# Reshaping a nanobody against a Myxococcota serine protease

The target is a serine protease from Myxococcota, possibly just one domain of it: MPVTVDNSGDIETFCQNSPVSVGDPIRLVFRAYEEATAPFNVRIRSPGGKVIFERVLRELPTGQPQSAPAVEFSASAAGEYRLEIKQLYGKQRGEAVLHVRLS

The starting binder is a 126-residue nanobody: QVQLQESGGGLVQAGGSLRLSCAASGGEDEIYIMAWFRQAPGKAREFAAGIRLSGGTTDYEDSVKGRFTISRDNAKNTMYLQMNSLKPEDTAVYYCAAEDWIVEEKLYHEDIYDYWGKGTQVTVSS

In silico complex, binder last:
Amino acid sequence: MPVTVDNSGDIETFCQNSPVSVGDPIRLVFRAYEEATAPFNVRIRSPGGKVIFERVLRELPTGQPQSAPAVEFSASAAGEYRLEIKQLYGKQRGEAVLHVRLS
Amino acid sequence: QVQLQESGGGLVQAGGSLRLSCAASGGEDEIYIMAWFRQAPGKAREFAAGIRLSGGTTDYEDSVKGRFTISRDNAKNTMYLQMNSLKPEDTAVYYCAAEDWIVEEKLYHEDIYDYWGKGTQVTVSS
């Protein structure tokens, strides 16, 4: 299940495990500019626009994506998933479109 | 996308009361938290009161506790601030703020609110 990611904004999203094996969650990591202070909110919408994931991240590593995923979620359908991530005590934020294709 | 409109400001004598309203419109998502901030002349904007809409939990700045009551009409996207026993020190522009994310953090942090009204003036004469 190929997953590609189109980023905009201050915080970038990366898929660690594309192509994702059937039955496995999509594993995401984030990269903020080095002055981004946690915590962060993450929200993911399905292709139909419904919020399917929402979580507070107490840490967000800067620089290169870390080996441990910050977010895992399961896609039930192919399509465009929209991710928003924002800093709670600051102005940094990012948006990502996750293009999930049939495997 | 969410638009907030305050009303109910005005001039009142010390010891009097006012009720502020904030109407929310235009958003597709449910609003989870709302708050009132105020800015006195020459001062930084500060938290006055906030409410979590799903549980009704409220929080107040110490100087307004017991005098101000924040509430929401469950049938409407409208929040109220009942201000009693007003003092000249309460003179400020009062801003409505809202957020459509689930937030577990304390309500007084200004940065957690994405949506802001233009403000309504409250003037308390001595």

The site spans target strands carrying Asn41, Val42, Arg43, Arg45, Glu54, Arg55, Val56, Glu84, Lys86 and Arg93, along with loops bearing Arg58, Leu88 and Tyr89. Numbering runs sequentially along each chain, without an antibody scheme.

All structures here are modeled, so read every effect on binding as a prediction, not a measurement. Each step makes replacements in the current lead, the best nanobody so far.

## 1. What do mostly conservative replacements do?

This step changes glutamate 28 to threonine in CDR1, plus glutamate 105 to aspartate, tyrosine 108 to phenylalanine and isoleucine 112 to valine in CDR3. The starting design has no reliable placement on the target, so their contacts are unknown.

The set is predicted to be deleterious. The variant cannot be placed either, leaving no structural explanation.

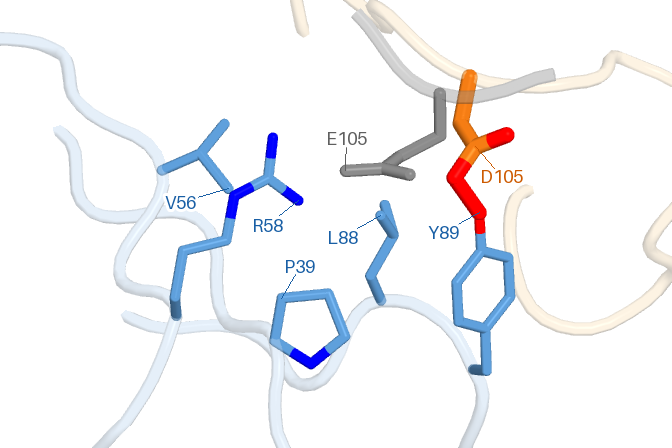
Glutamate 105 to aspartate near target Arg58, Leu88 and Tyr89, with the old side chain gray, the new one orange and target residues blue. Here and below, any dashes link polar atoms that lie close in one sampled model; the text counts only contacts that most of the models share.

## 2. What follows from changing lysine 106 to aspartate?

This reverses a charge in CDR3, where contacts are still undefined.

The replacement is computed to be favorable and enters the lead. The nanobody now docks, although Asp106 only grazes the target's Tyr89. Plausibly, a more acidic loop suits a site rich in arginine and lysine.

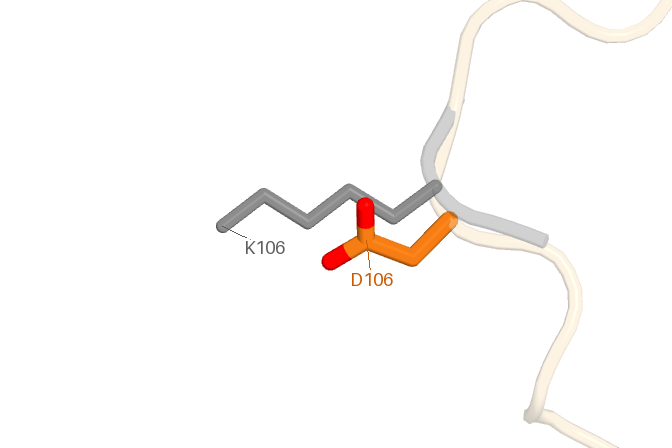
Lysine 106 to aspartate, with no target residue close enough to show.

## 3. How does CDR3 respond to changes along its length?

The replacements are aspartate 100 to glutamate, isoleucine 102 to threonine, histidine 109 to valine and aspartate 111 to glutamate. Asp100 forms a salt bridge and backbone hydrogen bond with the target's Arg43, while Ile102 packs and hydrogen-bonds with its Glu54. His109 and Asp111 rest on target Tyr89, and Asp111 also engages Gly90 and Lys91.

Together they are predicted to be strongly deleterious, and no dependable pose remains. With so many contacts disturbed, no single replacement can be blamed.

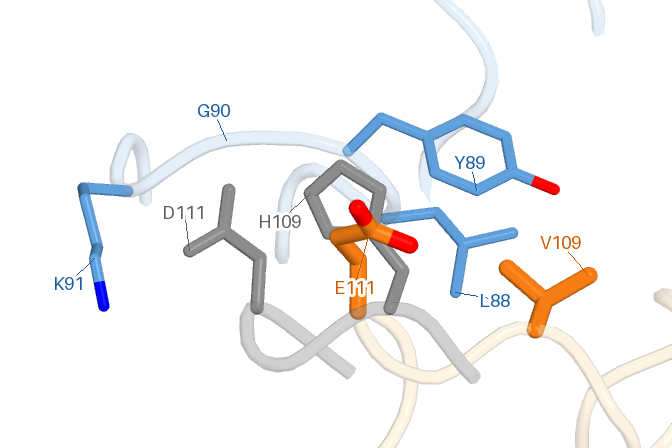
Aspartate 111 to glutamate and histidine 109 to valine beside target Tyr89, Gly90 and Lys91.

## 4. What about arginines in CDR1, alongside CDR3 changes?

Here we change glutamate 28 to arginine, tyrosine 32 to arginine, isoleucine 102 to leucine and aspartate 111 to glutamate. Neither CDR1 residue has a steady partner; Ile102 meets target Glu54, and Asp111 target Tyr89, Gly90 and Lys91.

The combination is predicted to be beneficial and becomes the current lead. Arg32 forms a salt bridge with the target's Glu54, Leu102 lies against its Glu54 and Arg55, and Arg28 leans on its Arg45 despite their like charges. Glu111 keeps only Tyr89. Elsewhere, the binder's Glu104 gains target Val56 and Arg58, while Ile112 releases Lys86 and Tyr89. The new charge pairs may drive the gain, though none is isolated.

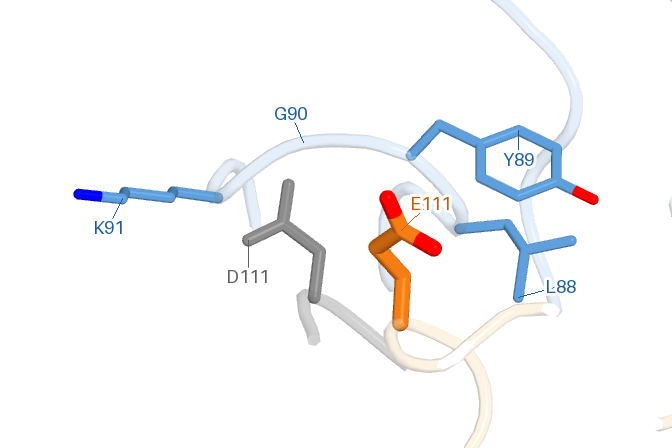
Aspartate 111 to glutamate near target Tyr89, Gly90 and Lys91.

## 5. What happens on changing tyrosine 113 to phenylalanine?

Tyr113, in CDR3, has no lasting contact with the target.

Removing its hydroxyl is computed to be unfavorable. Phe113 also stays clear, but the binder's Leu107 and Ile112 pick up target Tyr89, and Glu105 loses Leu88. The hydroxyl may help shape the loop.

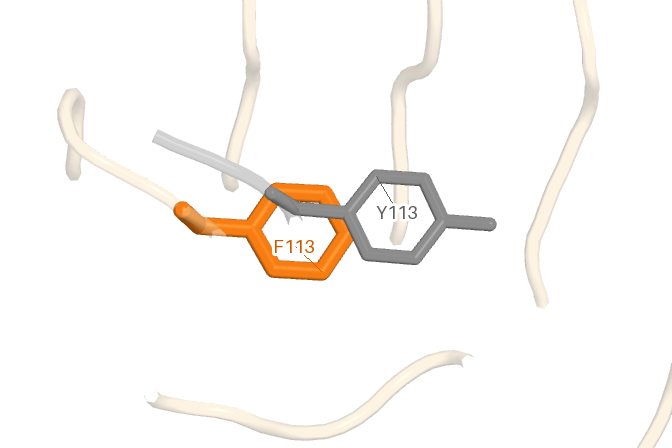
Tyrosine 113 to phenylalanine, with no target residue within drawing range.

## 6. Can charged and nonpolar positions be rearranged?

This step takes arginine 28 to isoleucine, leucine 102 to methionine, histidine 109 to aspartate and isoleucine 112 to arginine. The outgoing residues touch the target's Arg45, Glu54 and Arg55, Tyr89, and Leu88, respectively.

The predicted effect is severely deleterious, with no credible docking. Putting charges beside the target's Leu88 and Tyr89 could be costly, but that is only one candidate.

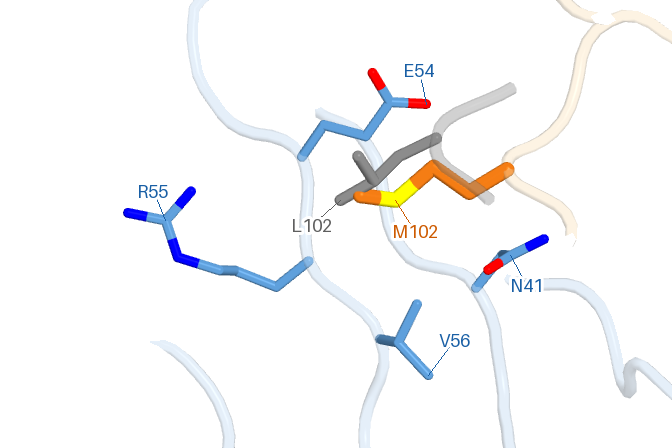
Leucine 102 to methionine near target Asn41, Glu54 and Arg55.

## 7. What comes of changing tryptophan 101 to asparagine?

Trp101, in CDR3, spreads across the target's Asn41, Val42, Arg43, Glu84 and Lys86.

This lone replacement is computed to be highly unfavorable, and the pose dissolves. A broad indole ring can cover the hydrocarbon stems of long charged side chains, which small, polar asparagine presumably cannot.

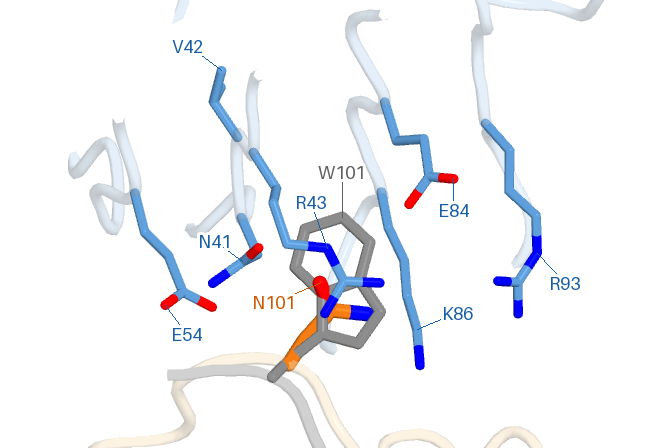
Tryptophan 101 to asparagine among target Asn41, Arg43, Glu84 and Lys86.

## 8. What if CDR3 is stiffened and trimmed?

We change leucine 107 to proline and isoleucine 112 to valine. Leu107 has no regular partner, while Ile112 sits against target Leu88.

The pair is predicted to be deleterious. Pro107 gains no contact, and Val112 only brushes the target's Lys86 and Leu88. Proline may constrain the backbone awkwardly, though its effect is not separated from valine's.

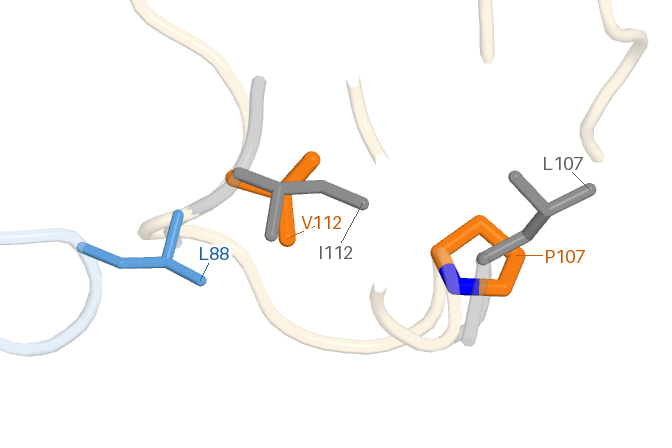
Isoleucine 112 to valine and leucine 107 to proline, with target Leu88.

## 9. How does changing histidine 109 to lysine fare?

His109, in CDR3, rests against the target's Tyr89.

The computed result is unfavorable. Lys109 still reaches Tyr89, but the binder's Ile112 slips off target Leu88. A compact ring may suit this aromatic neighbor better than a flexible, charged chain.

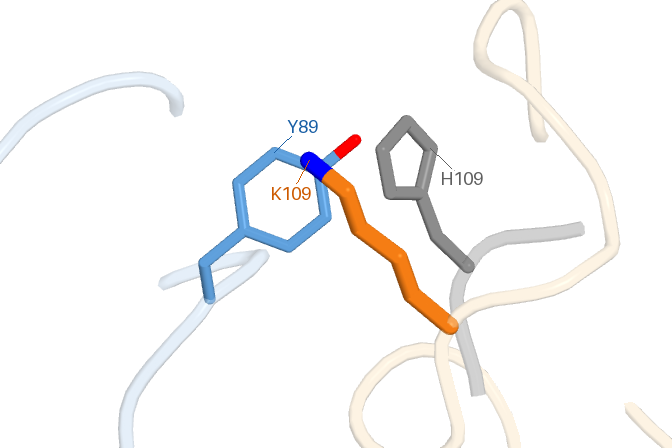
Histidine 109 to lysine beside target Tyr89.

## 10. What does changing arginine 32 to lysine do?

Arg32 supplies CDR1's salt bridge to the target's Glu54.

Though it preserves the charge, the replacement is predicted to be deleterious. Lys32 scarcely reaches Glu54, while the binder's Ile112 gains target Tyr89. The bridge probably needs arginine's longer reach and forked tip.

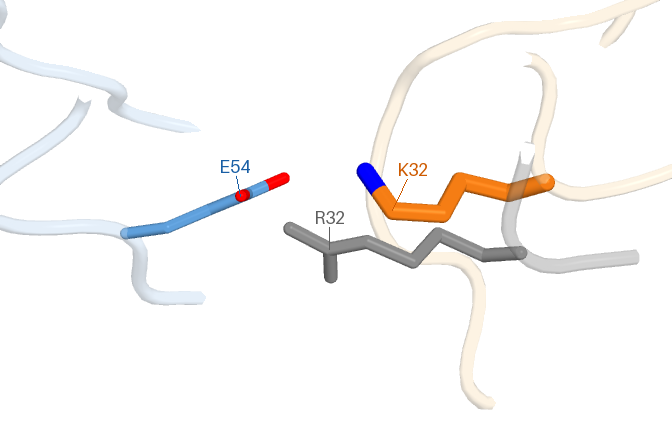
Arginine 32 to lysine opposite target Glu54.

## 11. What happens with fewer charges in CDR1?

The replacements are aspartate 29 to phenylalanine and arginine 32 to serine. Asp29 forms salt bridges with the target's Arg43 and Arg45, and Arg32 with its Glu54.

This is computed to be very unfavorable, leaving the placement uncertain. Neither newcomer can form a salt bridge, so CDR1 likely loses its hold.

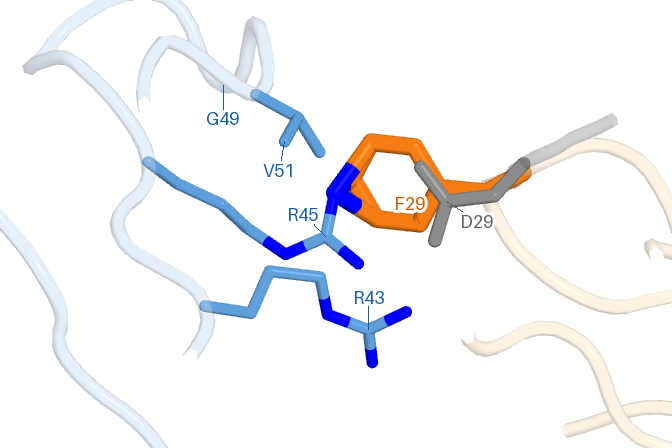
Aspartate 29 to phenylalanine near target Arg43 and Arg45.

## 12. Can close chemical relatives stand in?

This time it is aspartate 29 to glutamate and tryptophan 101 to tyrosine. Asp29 pairs with target Arg43 and Arg45; Trp101 covers the patch around target Asn41, Glu84 and Lys86.

The prediction is sharply deleterious, again without a trustworthy pose. Charge and aromatic character both survive, suggesting that exact size matters at one or both positions.

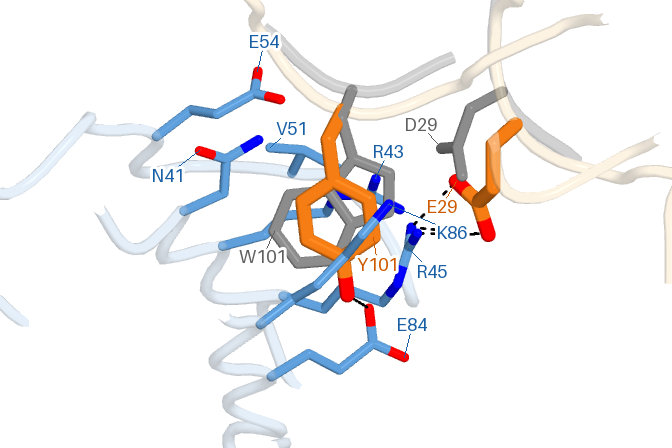
Tryptophan 101 to tyrosine and aspartate 29 to glutamate near target Arg43, Arg45 and Lys86.

## 13. What results from changing leucine 102 to aspartate?

Leu102 lies along the target's Glu54 and Arg55.

The replacement is computed to be unfavorable. Asp102 hardly touches Glu54, and the binder's Glu104 loses target Val56. Aspartate probably offers too little packing surface and brings a like charge toward Glu54.

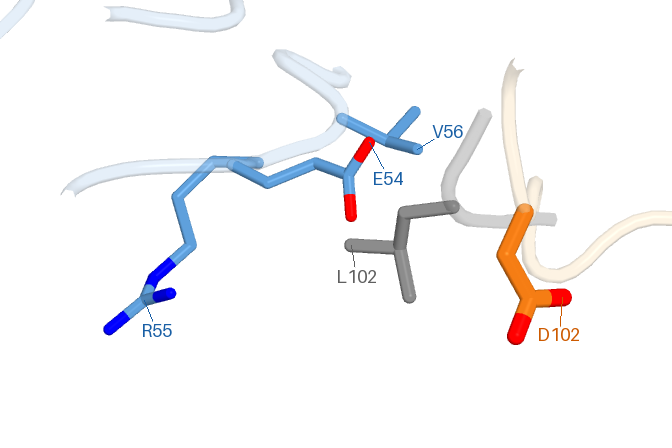
Leucine 102 to aspartate beside target Glu54, Arg55 and Val56.

## 14. What if positive charge moves from CDR1 to CDR3?

We change arginine 28 to valine, arginine 32 to leucine, leucine 102 to arginine and glutamate 105 to glycine. The first three contact the target's Arg45, Glu54, and Glu54 and Arg55, respectively. Glu105 pairs with target Arg58 and touches Leu88.

The set is predicted to be heavily deleterious, and no convincing complex forms. Removing the bridging side chains at 32 and 105 is a plausible cause.

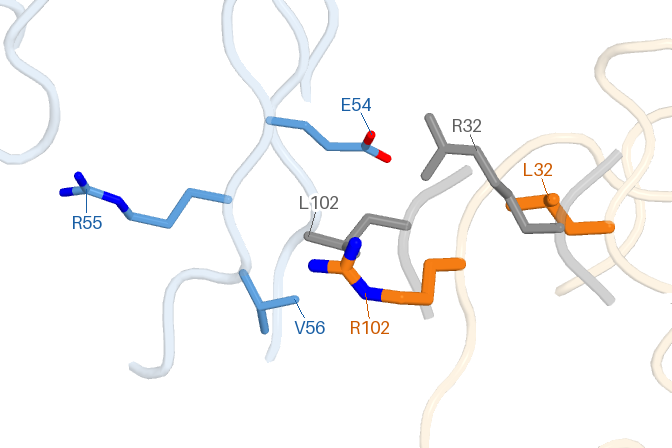
Leucine 102 to arginine and arginine 32 to leucine near target Glu54 and Arg55.

## 15. What about changing glutamate 104 to aspartate?

Glu104 contacts the target's Val56 and forms a salt bridge with its Arg58.

Shortening it is predicted to be neutral, so the lead keeps glutamate. Asp104 holds Arg58 but gives up Val56, while the binder's Ile112 gains target Tyr89. Charge seems to matter more than length here.

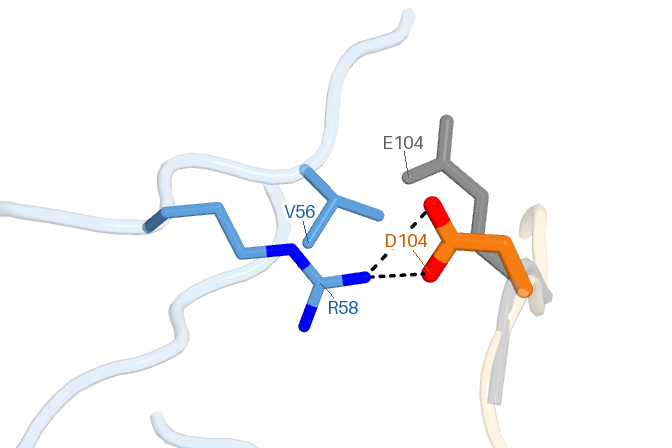
Glutamate 104 to aspartate near target Val56 and Arg58.

## 16. How do smaller residues compare with CDR3's glutamates?

This step changes glutamate 104 to alanine, glutamate 105 to aspartate and glutamate 111 to valine. Glu104 and Glu105 share the target's Arg58 and touch Val56 and Leu88, respectively; Glu111 meets its Tyr89.

The trio is computed to be unfavorable. Ala104 merely skims target Leu88, and Asp105 Tyr89. Val111 covers target Tyr89, Gly90 and Lys91, and Ile112 gains Lys86 and Tyr89, but these additions apparently cannot repay the loss of Arg58.

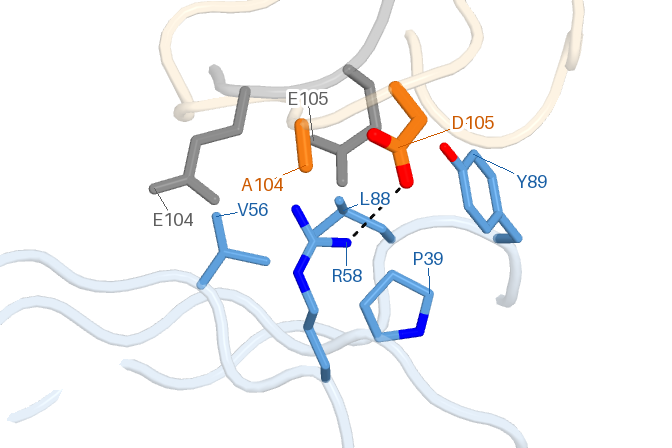
Glutamate 105 to aspartate and glutamate 104 to alanine near target Arg58, Leu88 and Tyr89.

## 17. What does trimming peripheral side chains do?

The replacements are isoleucine 33 to alanine in CDR1, with tyrosine 108 to phenylalanine and isoleucine 112 to valine in CDR3. Only Ile112 steadily touches the target, at Leu88.

The combination is predicted to be beneficial and is carried forward. Ala33 and Phe108 gain no partners, and Val112 just grazes Leu88, so contacts do not explain it. Phe108 and Val112 both featured in step 1, and Val112 in step 8, so context appears to matter.

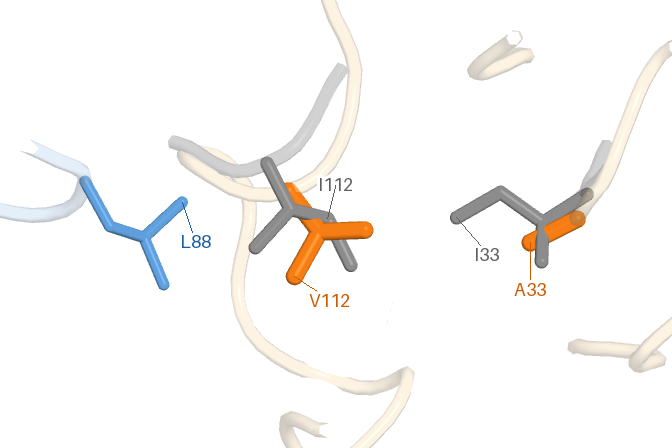
Isoleucine 112 to valine and isoleucine 33 to alanine, with target Leu88.

## 18. Does CDR2 have a say?

We change leucine 53 to tryptophan and threonine 57 to serine. Neither old residue has a consistent target contact.

The pair is computed to be favorable and joins the lead. Trp53 and Ser57 have no steady partners either; an indirect effect on loop shape is possible, but the contacts offer no explanation.

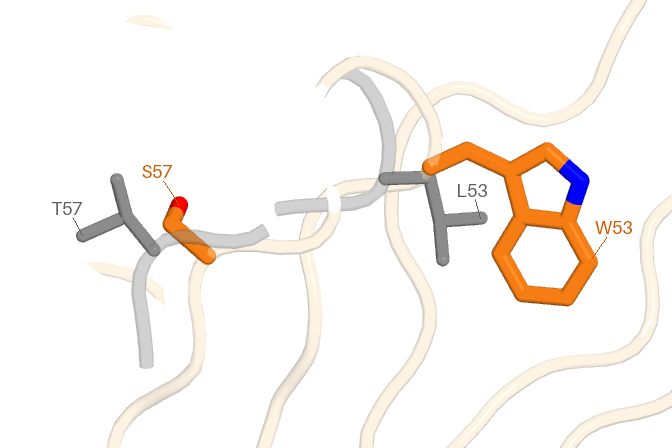
Leucine 53 to tryptophan and threonine 57 to serine, with no target residue near enough to draw.

## 19. What if CDR3 has one acid fewer and gains a proline?

This step takes glutamate 99 to threonine, glutamate 105 to aspartate and leucine 107 to proline. Glu99 forms a salt bridge with target Lys86. Glu105 engages target Arg58 and Leu88 and hydrogen-bonds to Tyr89, while Leu107 has no steady partner.

The outcome is predicted to be deleterious. Thr99 loses Lys86, Asp105 drops the Tyr89 bond, and Pro107 stays clear. The binder's Arg28, Asp29 and Leu102 also lose target Arg45, Arg43 and Arg55, respectively. These losses likely outweigh new backbone hydrogen bonds from Leu102 and Glu111 to target Glu54 and Lys86.

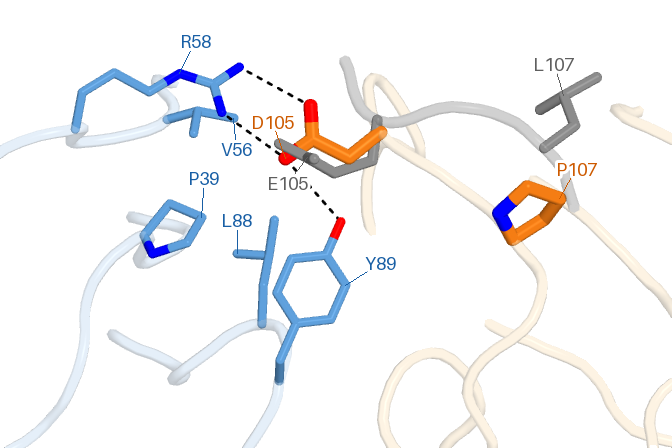
Glutamate 105 to aspartate and leucine 107 to proline near target Arg58, Leu88 and Tyr89.

## The resulting nanobody

The best design combines steps 2, 4, 17 and 18: QVQLQESGGGLVQAGGSLRLSCAASGGRDEIRAMAWFRQAPGKAREFAAGIRWSGGSTDYEDSVKGRFTISRDNAKNTMYLQMNSLKPEDTAVYYCAAEDWLVEEDLFHEEVYDYWGKGTQVTVSS

It is predicted to be far more favorable than the start, with a confidently modeled interface.

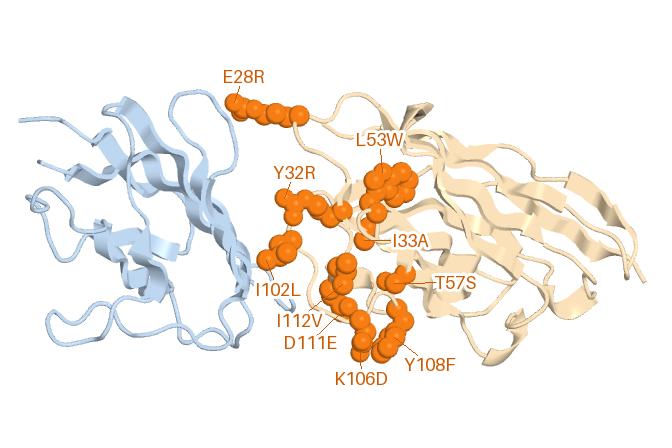
The final complex, with the target pale blue, the nanobody pale orange and side chains that differ from the start as orange spheres.

## What this target wants

The predictions favor a large aromatic anchor surrounded by matched charges. Trp101 is that anchor, covering the target's Asn41, Val42, Arg43, Glu84 and Lys86. Beside it, Asp100 makes a backbone hydrogen bond to target Arg43, and nonpolar Leu102 lies along Glu54 and Arg55.

Binder acids meet the target's bases: Asp29 with Arg43 and Arg45, Glu99 with Lys86, Glu104 and Glu105 with Arg58, and Asp114 with Lys86 and Arg93. Position 104 accepts either acid, whereas every set with aspartate at 105 is predicted to be deleterious. The target's Glu54 prefers arginine at binder position 32, and its Tyr89 is met by His109 and Glu111.

The models argue against shrinking Trp101, stripping CDR1's salt bridges, placing lysine at 32, 106 or 109, putting aspartate at 102, or removing Tyr113's hydroxyl. Proline at 107 is suspect too, though never tried alone.